Engineer: The target is a 2Fe-2S ferredoxin-type domain-containing protein, with this sequence: MPRITFVSPSGTKRMVEGDIGQSVMEIARRNGVEGIIGECGGCCACATCHLYVDDEWRAAAGPPSADEADMLEFAYDRRSQSRLSCQIRLRPELDGIIVHTPDKQGT

The starting minibinder is: GAEEMFRRILRMMEEAERELAEEDPSISGMVREFHFVHHRYQEKLREIEREVGDEGEAERLKRELEGAFMRLMAAQARAFRAHAAEVRRRRAAQ

Predicted structure:
């Protein structure tokens, strides 16, 4: 099963397993990962599921779509590594992906 | 404008929330997300006004931000309507 490592702002790492086809947000919520709010129940219009993809994994994760890029404009502390976790679905190529949760989300 | 669009969509969402939120709590989550994006839009407008000294550049940036906000609101409304319809279908099938 693919694994995801969530790195907190303090550097604490949490490795969890997910299923192919699940979004990173769904996996985070299911496992109680702090810093991923995603209150929309997995809806694709979620701005509070923001995270940063580790530099080693950006190519594998791919770029955001135009719609995601519009949503990211409104996330706190947007960076070049920013993605919406609801828009990254696990594939075999992403096994071992590392993502960093931000200090701040919307309320 | 963008504020009129926001208020119009919010009214639709709030009406559906009153009907459906007990059936499916994610309806309320979607309404909270809609408010969050609006709050962020207002914050970013104020940042442009404070930090961009050239009035022509500030106006350009504000128009671009407004366009992005209006596109996002349209997407959020579409997702909301689809989800609300699904919740209603589930309820009717019981």
């Amino acid at each position: 099963m693919p694994r995801i490592t969530f790195v907190s702002p303090s550097g604490t790492k949490r490795m969890v397993e997910g299923d192919i086809g699940q979004s990173v947000m769904e996996i985070a919520r299911r496992n109680g990962v702090e810093g991923i709010i995603g209150e929309c129940g997995g809806c694709c219009a979620c701005a509070t599921c923001h995270l940063y993809v580790d530099d080693e994994w950006r190519a594998a994760a791919g770029p955001p779509s135009a719609d995601e890029a519009d949503m990211l404009e409104f996330a706190y502390d947007r960076r070049s590594q920013s993605r919406l976790s609801c828009q990254i679905r696990l594939r075999p190529e992403l096994d071992g992906i590392i993502v960093h949760t931000p200090d701040k989300q919307g309320t | 404008g963008a504020e009129e669009m926001f208020r119009r969509i919010l009214r639709m969402m709030e009406e559906a929330e009153r009907e459906l939120a007990e059936e499916d709590p994610s309806i309320s989550g979607m309404v909270r997300e809609f408010h969050f994006v609006h709050h962020r839009y207002q914050e970013k407008l104020r940042e442009i006004e404070r930090e961009v000294g050239d009035e022509g550049e500030a106006e350009r940036l504000k128009r671009e931000l407004e366009g992005a906000f209006m596109r996002l609101m349209a997407a959020q409304a579409r997702a909301f309507r689809a989800h609300a319809a699904e919740v209603r279908r589930r309820r009717a099938a019981q």

Analyst: All structures and binding effects here are computed, not measured.

Engineer: The first design mutates the binder with S26V and E66R. What happens?

Analyst: The pair is predicted to be beneficial and becomes the template. In helix 2, S26 only grazes the target's E39, C40 and G41, and V26 grazes just E39. Position 66, in helix 3, makes no lasting contact before or after. Binder A79 gains contact with target C43, but neither mutation can be credited alone.

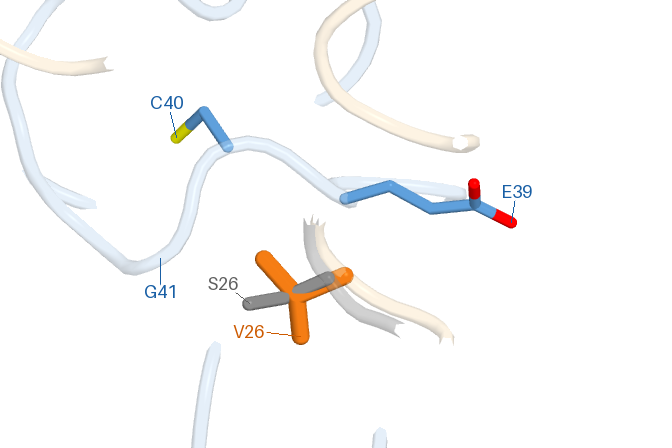
S26V is shown near target E39, C40 and G41, with the old side chain gray, the new one orange and target residues blue. Only one of the repeated predictions is pictured each time, with dashes for its possible hydrogen bonds; some don't hold up in repeat predictions, and the text doesn't count them.

Engineer: What does A68K do in helix 3?

Analyst: It is predicted to be neutral, so the template stays. The alanine rests against target F74. Lysine keeps that contact, reaches target D70 and forms a salt bridge with target E73. The charges suit each other, but an exposed salt bridge may barely repay the cost of shedding water.

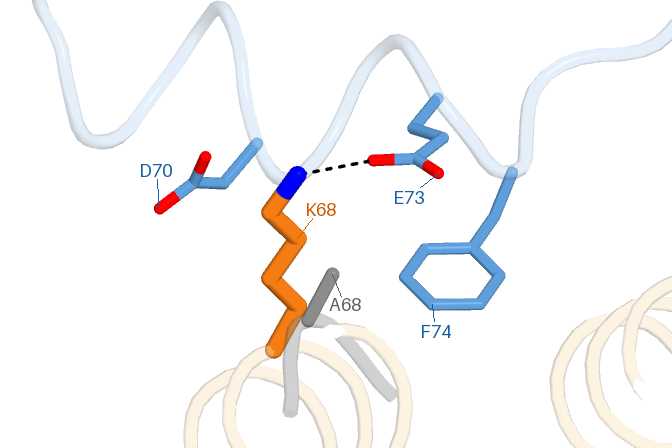
A68K is shown with target D70, E73 and F74.

Engineer: How about G29S with Y41F, both in helix 2?

Analyst: The calculation disfavors them. G29 hardly reaches target E39, whereas serine lies against it and hydrogen-bonds to its backbone. Position 41 touches target F74 with or without its hydroxyl. Binder A79 loses target C43, so the added hydrogen bond comes with a loss elsewhere.

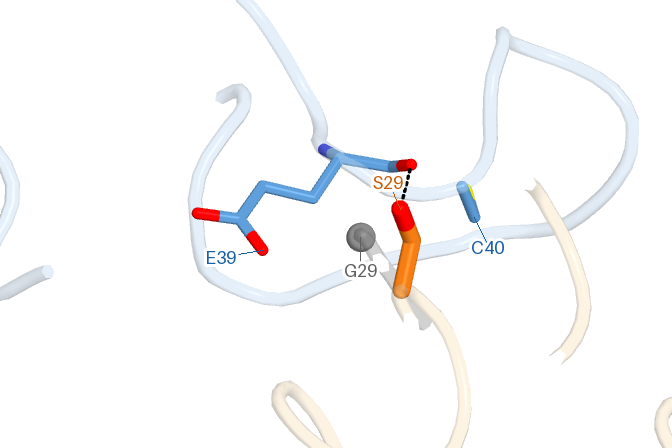
G29S is shown beside target E39 and C40.

Engineer: And Q76Y, in helix 3?

Analyst: It is computed to be strongly unfavorable. The template's Q76 sits against target A45 and hydrogen-bonds to its backbone. With tyrosine, no reliable binding arrangement emerges. A rigid ring probably fits poorly where a slender amide meets this loop.

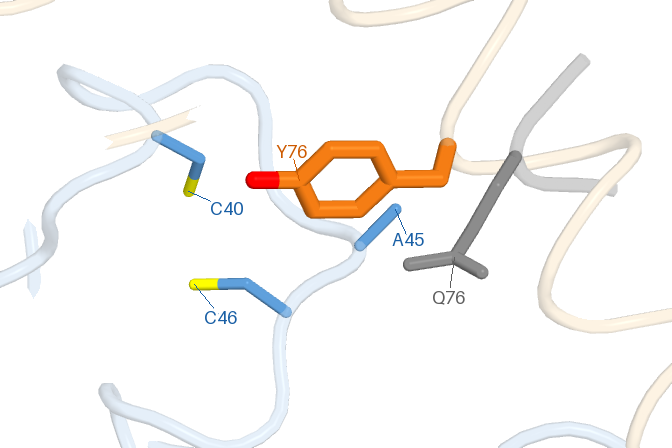
Q76Y is shown with target C40, A45 and C46.

Engineer: What comes of E43G together with L72Q?

Analyst: They are predicted to be highly deleterious, leaving the binder's placement uncertain. In the template, E43 only brushes target Y76, while L72 nestles against target M71 and F74. Glycine could weaken helix 2, and glutamine could put a polar group on a hydrophobic patch. Either might be responsible.

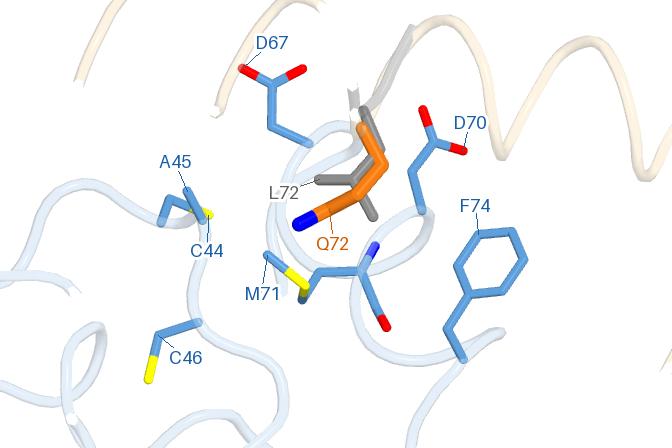
L72Q is overlaid on the template's pose, near target D67, D70, M71 and F74.

Engineer: Suppose the binder takes R40I and Q76R.

Analyst: That design is heavily disfavored by the calculation, and no dependable complex is found. Binder R40 lies against target F74 and Y76 and hydrogen-bonds to the backbone of F74 and A75, which an isoleucine side chain cannot do. The glutamine that bonds to target A45 is replaced too, so the effects cannot be separated.

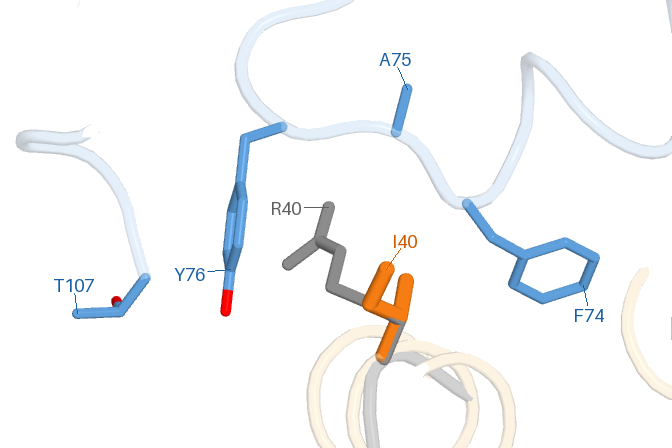
R40I is overlaid on the template's pose, with target F74, A75, Y76 and T107.

Engineer: What about L65W and R71D in helix 3?

Analyst: Together they are computed to be very unfavorable, again without a trustworthy placement. Binder L65 contacts target F74, and binder R71 forms a salt bridge with target D70. Tryptophan may crowd the phenylalanine, while aspartate would face a like charge.

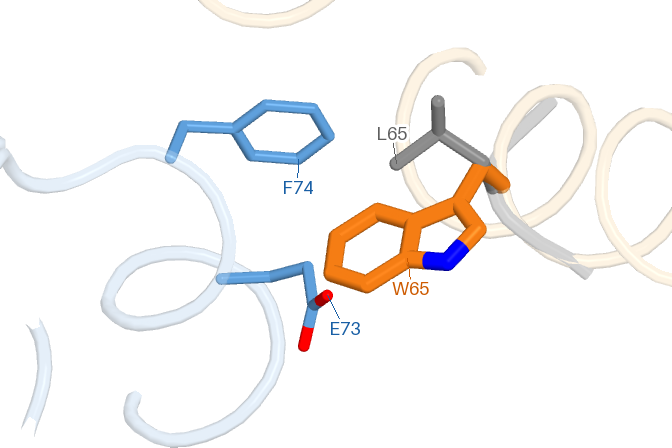
L65W is overlaid on the template's pose, beside target E73 and F74.

Engineer: How does A68K fare when paired with A75Q?

Analyst: This combination is favored by the calculation and becomes the template. K68 keeps target F74 and adds the salt bridge to E73. Binder A75 has no stable contact, but glutamine reaches target D67 and hydrogen-bonds to the backbone of C44. Binder V26, L72 and Q76 also gain target C40, D70 and M71, respectively. Since A68K alone is neutral, Q75 probably supplies the gain, though it may need the lysine.

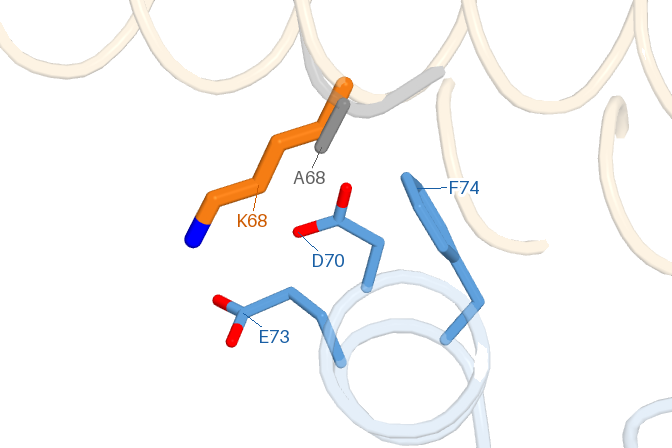
A68K is shown in this design with target D70, E73 and F74.

Engineer: What is the effect of R32L and F36V in helix 2?

Analyst: The prediction is that they are deleterious. Leucine gives up R32's salt bridge with target E39. The F36 ring spans target A47, T48, Y76, Q105 and G106, of which valine retains only T48. Binder R40 and E43 also lose target Y76. Lost charge pairing and reduced coverage could both contribute.

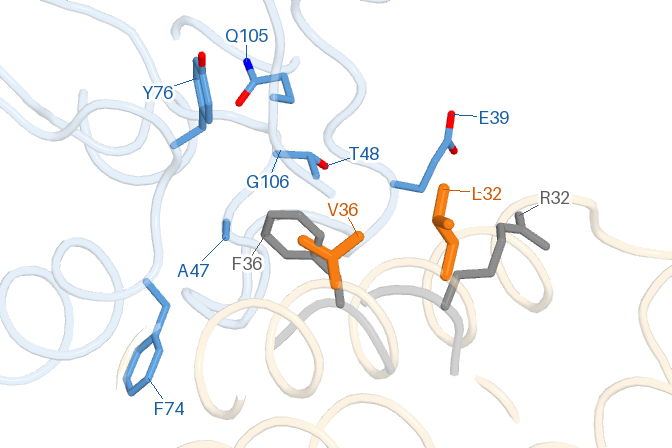
F36V and R32L are shown with target E39, A47, T48, Y76, Q105 and G106.

Engineer: And R91K, near the end of helix 3?

Analyst: It is computed to be neutral. Neither side chain engages the target consistently, and the positive charge is preserved.

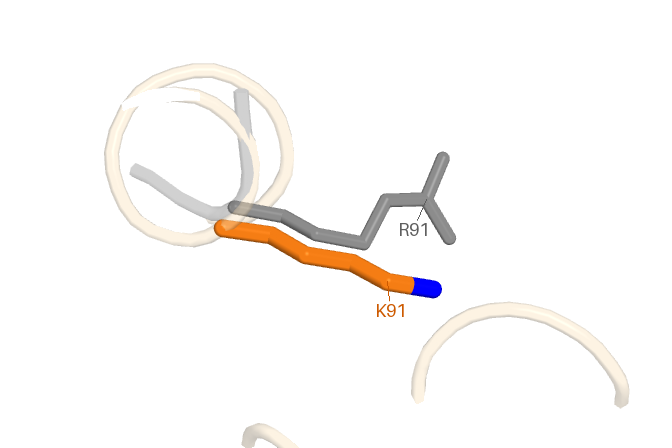
R91K is shown with no target residue close enough to draw.

Engineer: What happens with F36K and E43P?

Analyst: The pair is predicted to be neutral, and the template is unchanged. Lysine trades the ring's contacts for target T107, and proline drops the hydrogen bond that E43 makes to target Y76 in this template. Binder E33 loses its hydrogen bonds to target A47 and T48 and approaches the like-charged E39. The contacts do not explain why all this is tolerated, especially with proline in a helix.

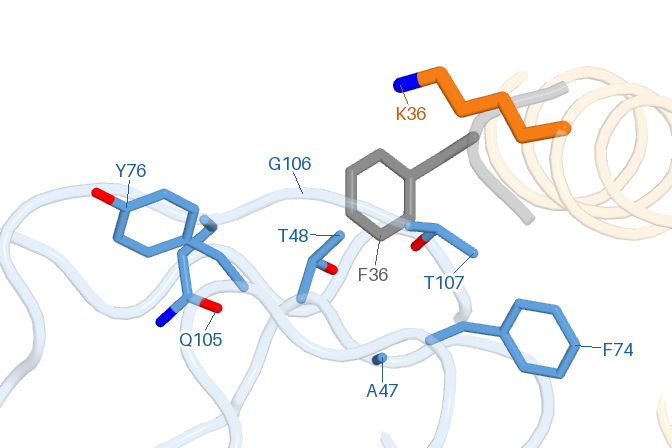
F36K is shown with target A47, T48, Y76, Q105, G106 and T107.

Engineer: What does V37A do in helix 2?

Analyst: The calculation strongly disfavors it. Valine presses against target F74, which alanine scarcely reaches, and the binder shifts. Binder K68 gains a salt bridge to target D70 and F69 meets target F74, but E33 loses its hydrogen bond to target T48, and F36 loses target A47 and T48. Valine's bulk seems to keep helix 2 seated.

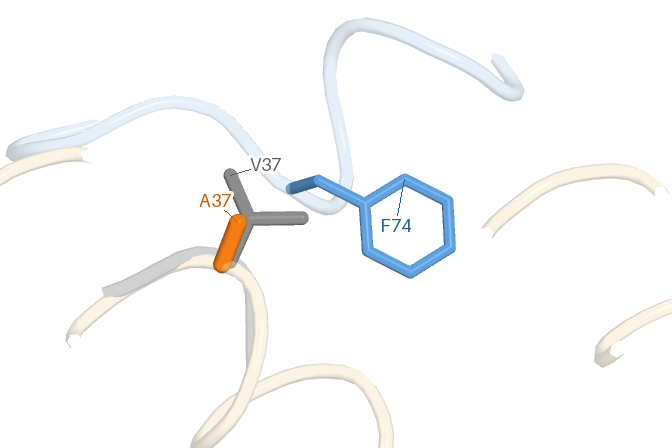
V37A is shown beside target F74, with the old binder overlaid on the new pose.

Engineer: How about F36A with E43H?

Analyst: They are predicted to be severely deleterious. A36 offers only a backbone hydrogen bond to target T107, and histidine loses the bond to target Y76. Binder R40 gains target T107 but loses its bond to A75, while E33 lets go of target T48. Since F36K with E43P is tolerated, losing the ring cannot be the whole explanation. A long side chain at 36 may matter.

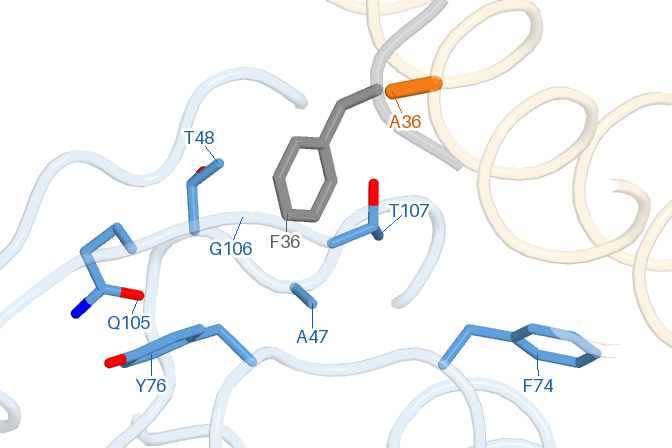
F36A is shown with target A47, T48, Y76, Q105, G106 and T107.

Engineer: What of V26S and Q76L?

Analyst: That design is computed to be unfavorable. V26 rests on target C40, which serine only skims. Leucine still touches target A45, but loses glutamine's backbone hydrogen bond and its contact with target M71. The loss is consistent with position 76 preferring an amide, although the reversion at 26 may share the blame.

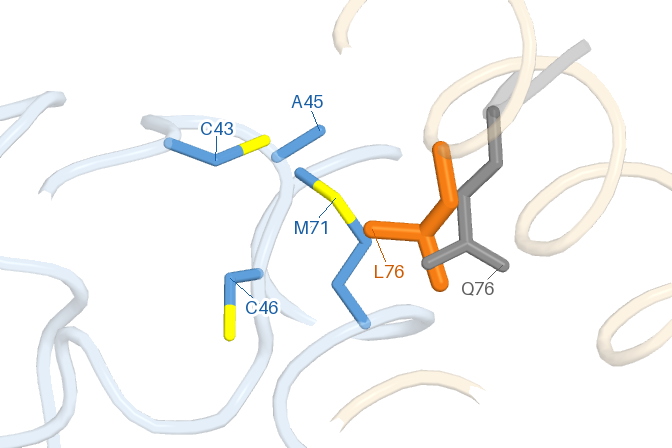
Q76L is shown with target C43, A45, C46 and M71.

Engineer: And R40V by itself?

Analyst: It is sharply disfavored by the calculation. Valine still meets target F74, but loses Y76 and the hydrogen bonds to the backbone of F74 and A75. Binder E33 and F36 also lose interactions with target T48. Arginine's reach and hydrogen-bond donors appear important, which fits the design containing R40I too.

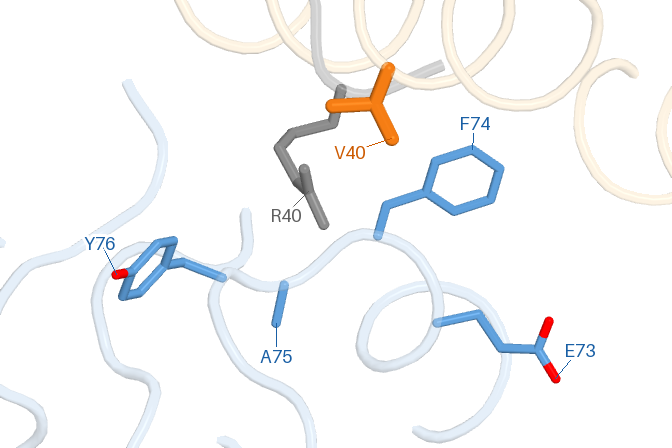
R40V is shown with target E73, F74, A75 and Y76.

Engineer: What does L72A do in helix 3?

Analyst: It is predicted to be highly beneficial and becomes the template. Alanine gives up leucine's contact with target D70 but keeps M71 and F74. Binder L65, F69 and R71 gain contacts with target E73, F74 and D70, respectively. A smaller nonpolar side chain may let the helix settle closer, an advantage the earlier glutamine would not offer.

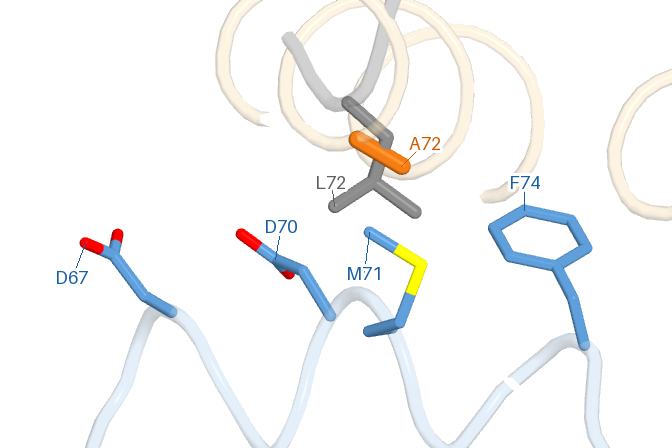
L72A is shown with target D67, D70, M71 and F74.

Engineer: Which design is best overall?

Analyst: The L72A design, which also carries S26V, E66R, A68K and A75Q. It is strongly favored over the start, and its interface is predicted with confidence. Its sequence is: GAEEMFRRILRMMEEAERELAEEDPVISGMVREFHFVHHRYQEKLREIEREVGDEGEAERLKRELRGKFMRAMAQQARAFRAHAAEVRRRRAAQ

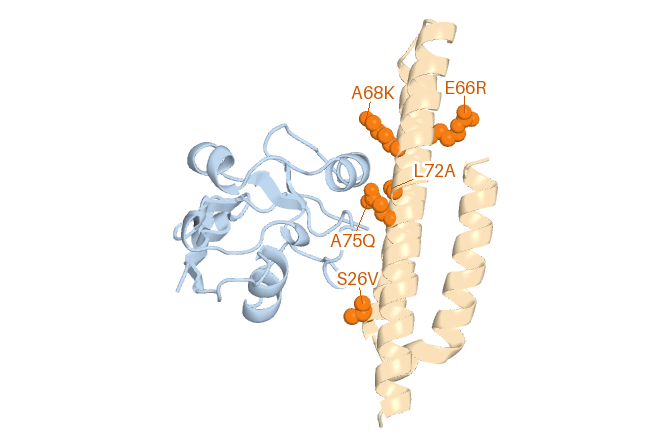
The final complex is shown with the target pale blue, the binder pale orange and the side chains that differ from the start as orange spheres.

Engineer: So what does this target want from a binder?

Analyst: The predictions favor surrounding target F74 with binder V37, Y41, L65, F69 and A72. Size matters by position: 37 prefers valine to alanine, while 72 prefers alanine to leucine. They also favor polar side chains that reach the target's backbone, with R40 bonding to F74 and A75, Q76 to A45, and Q75 to C44 and D67.

Around these, the favored design sets binder E33 against target A47 and T48, with F36 alongside, although lysine at 36 is tolerated in one pairing. Binder R32, K44, K68 and R71 complement the target's acidic E39, E73 and D70, but an extra salt bridge does not guarantee a gain.

The calculations argue against shrinking V37, putting a short hydrophobic residue at 40, or placing tyrosine at 76. Less certainly, because the evidence comes from paired mutations, they discourage small residues at 36, tryptophan at 65, an acid at 71 and glutamine at 72.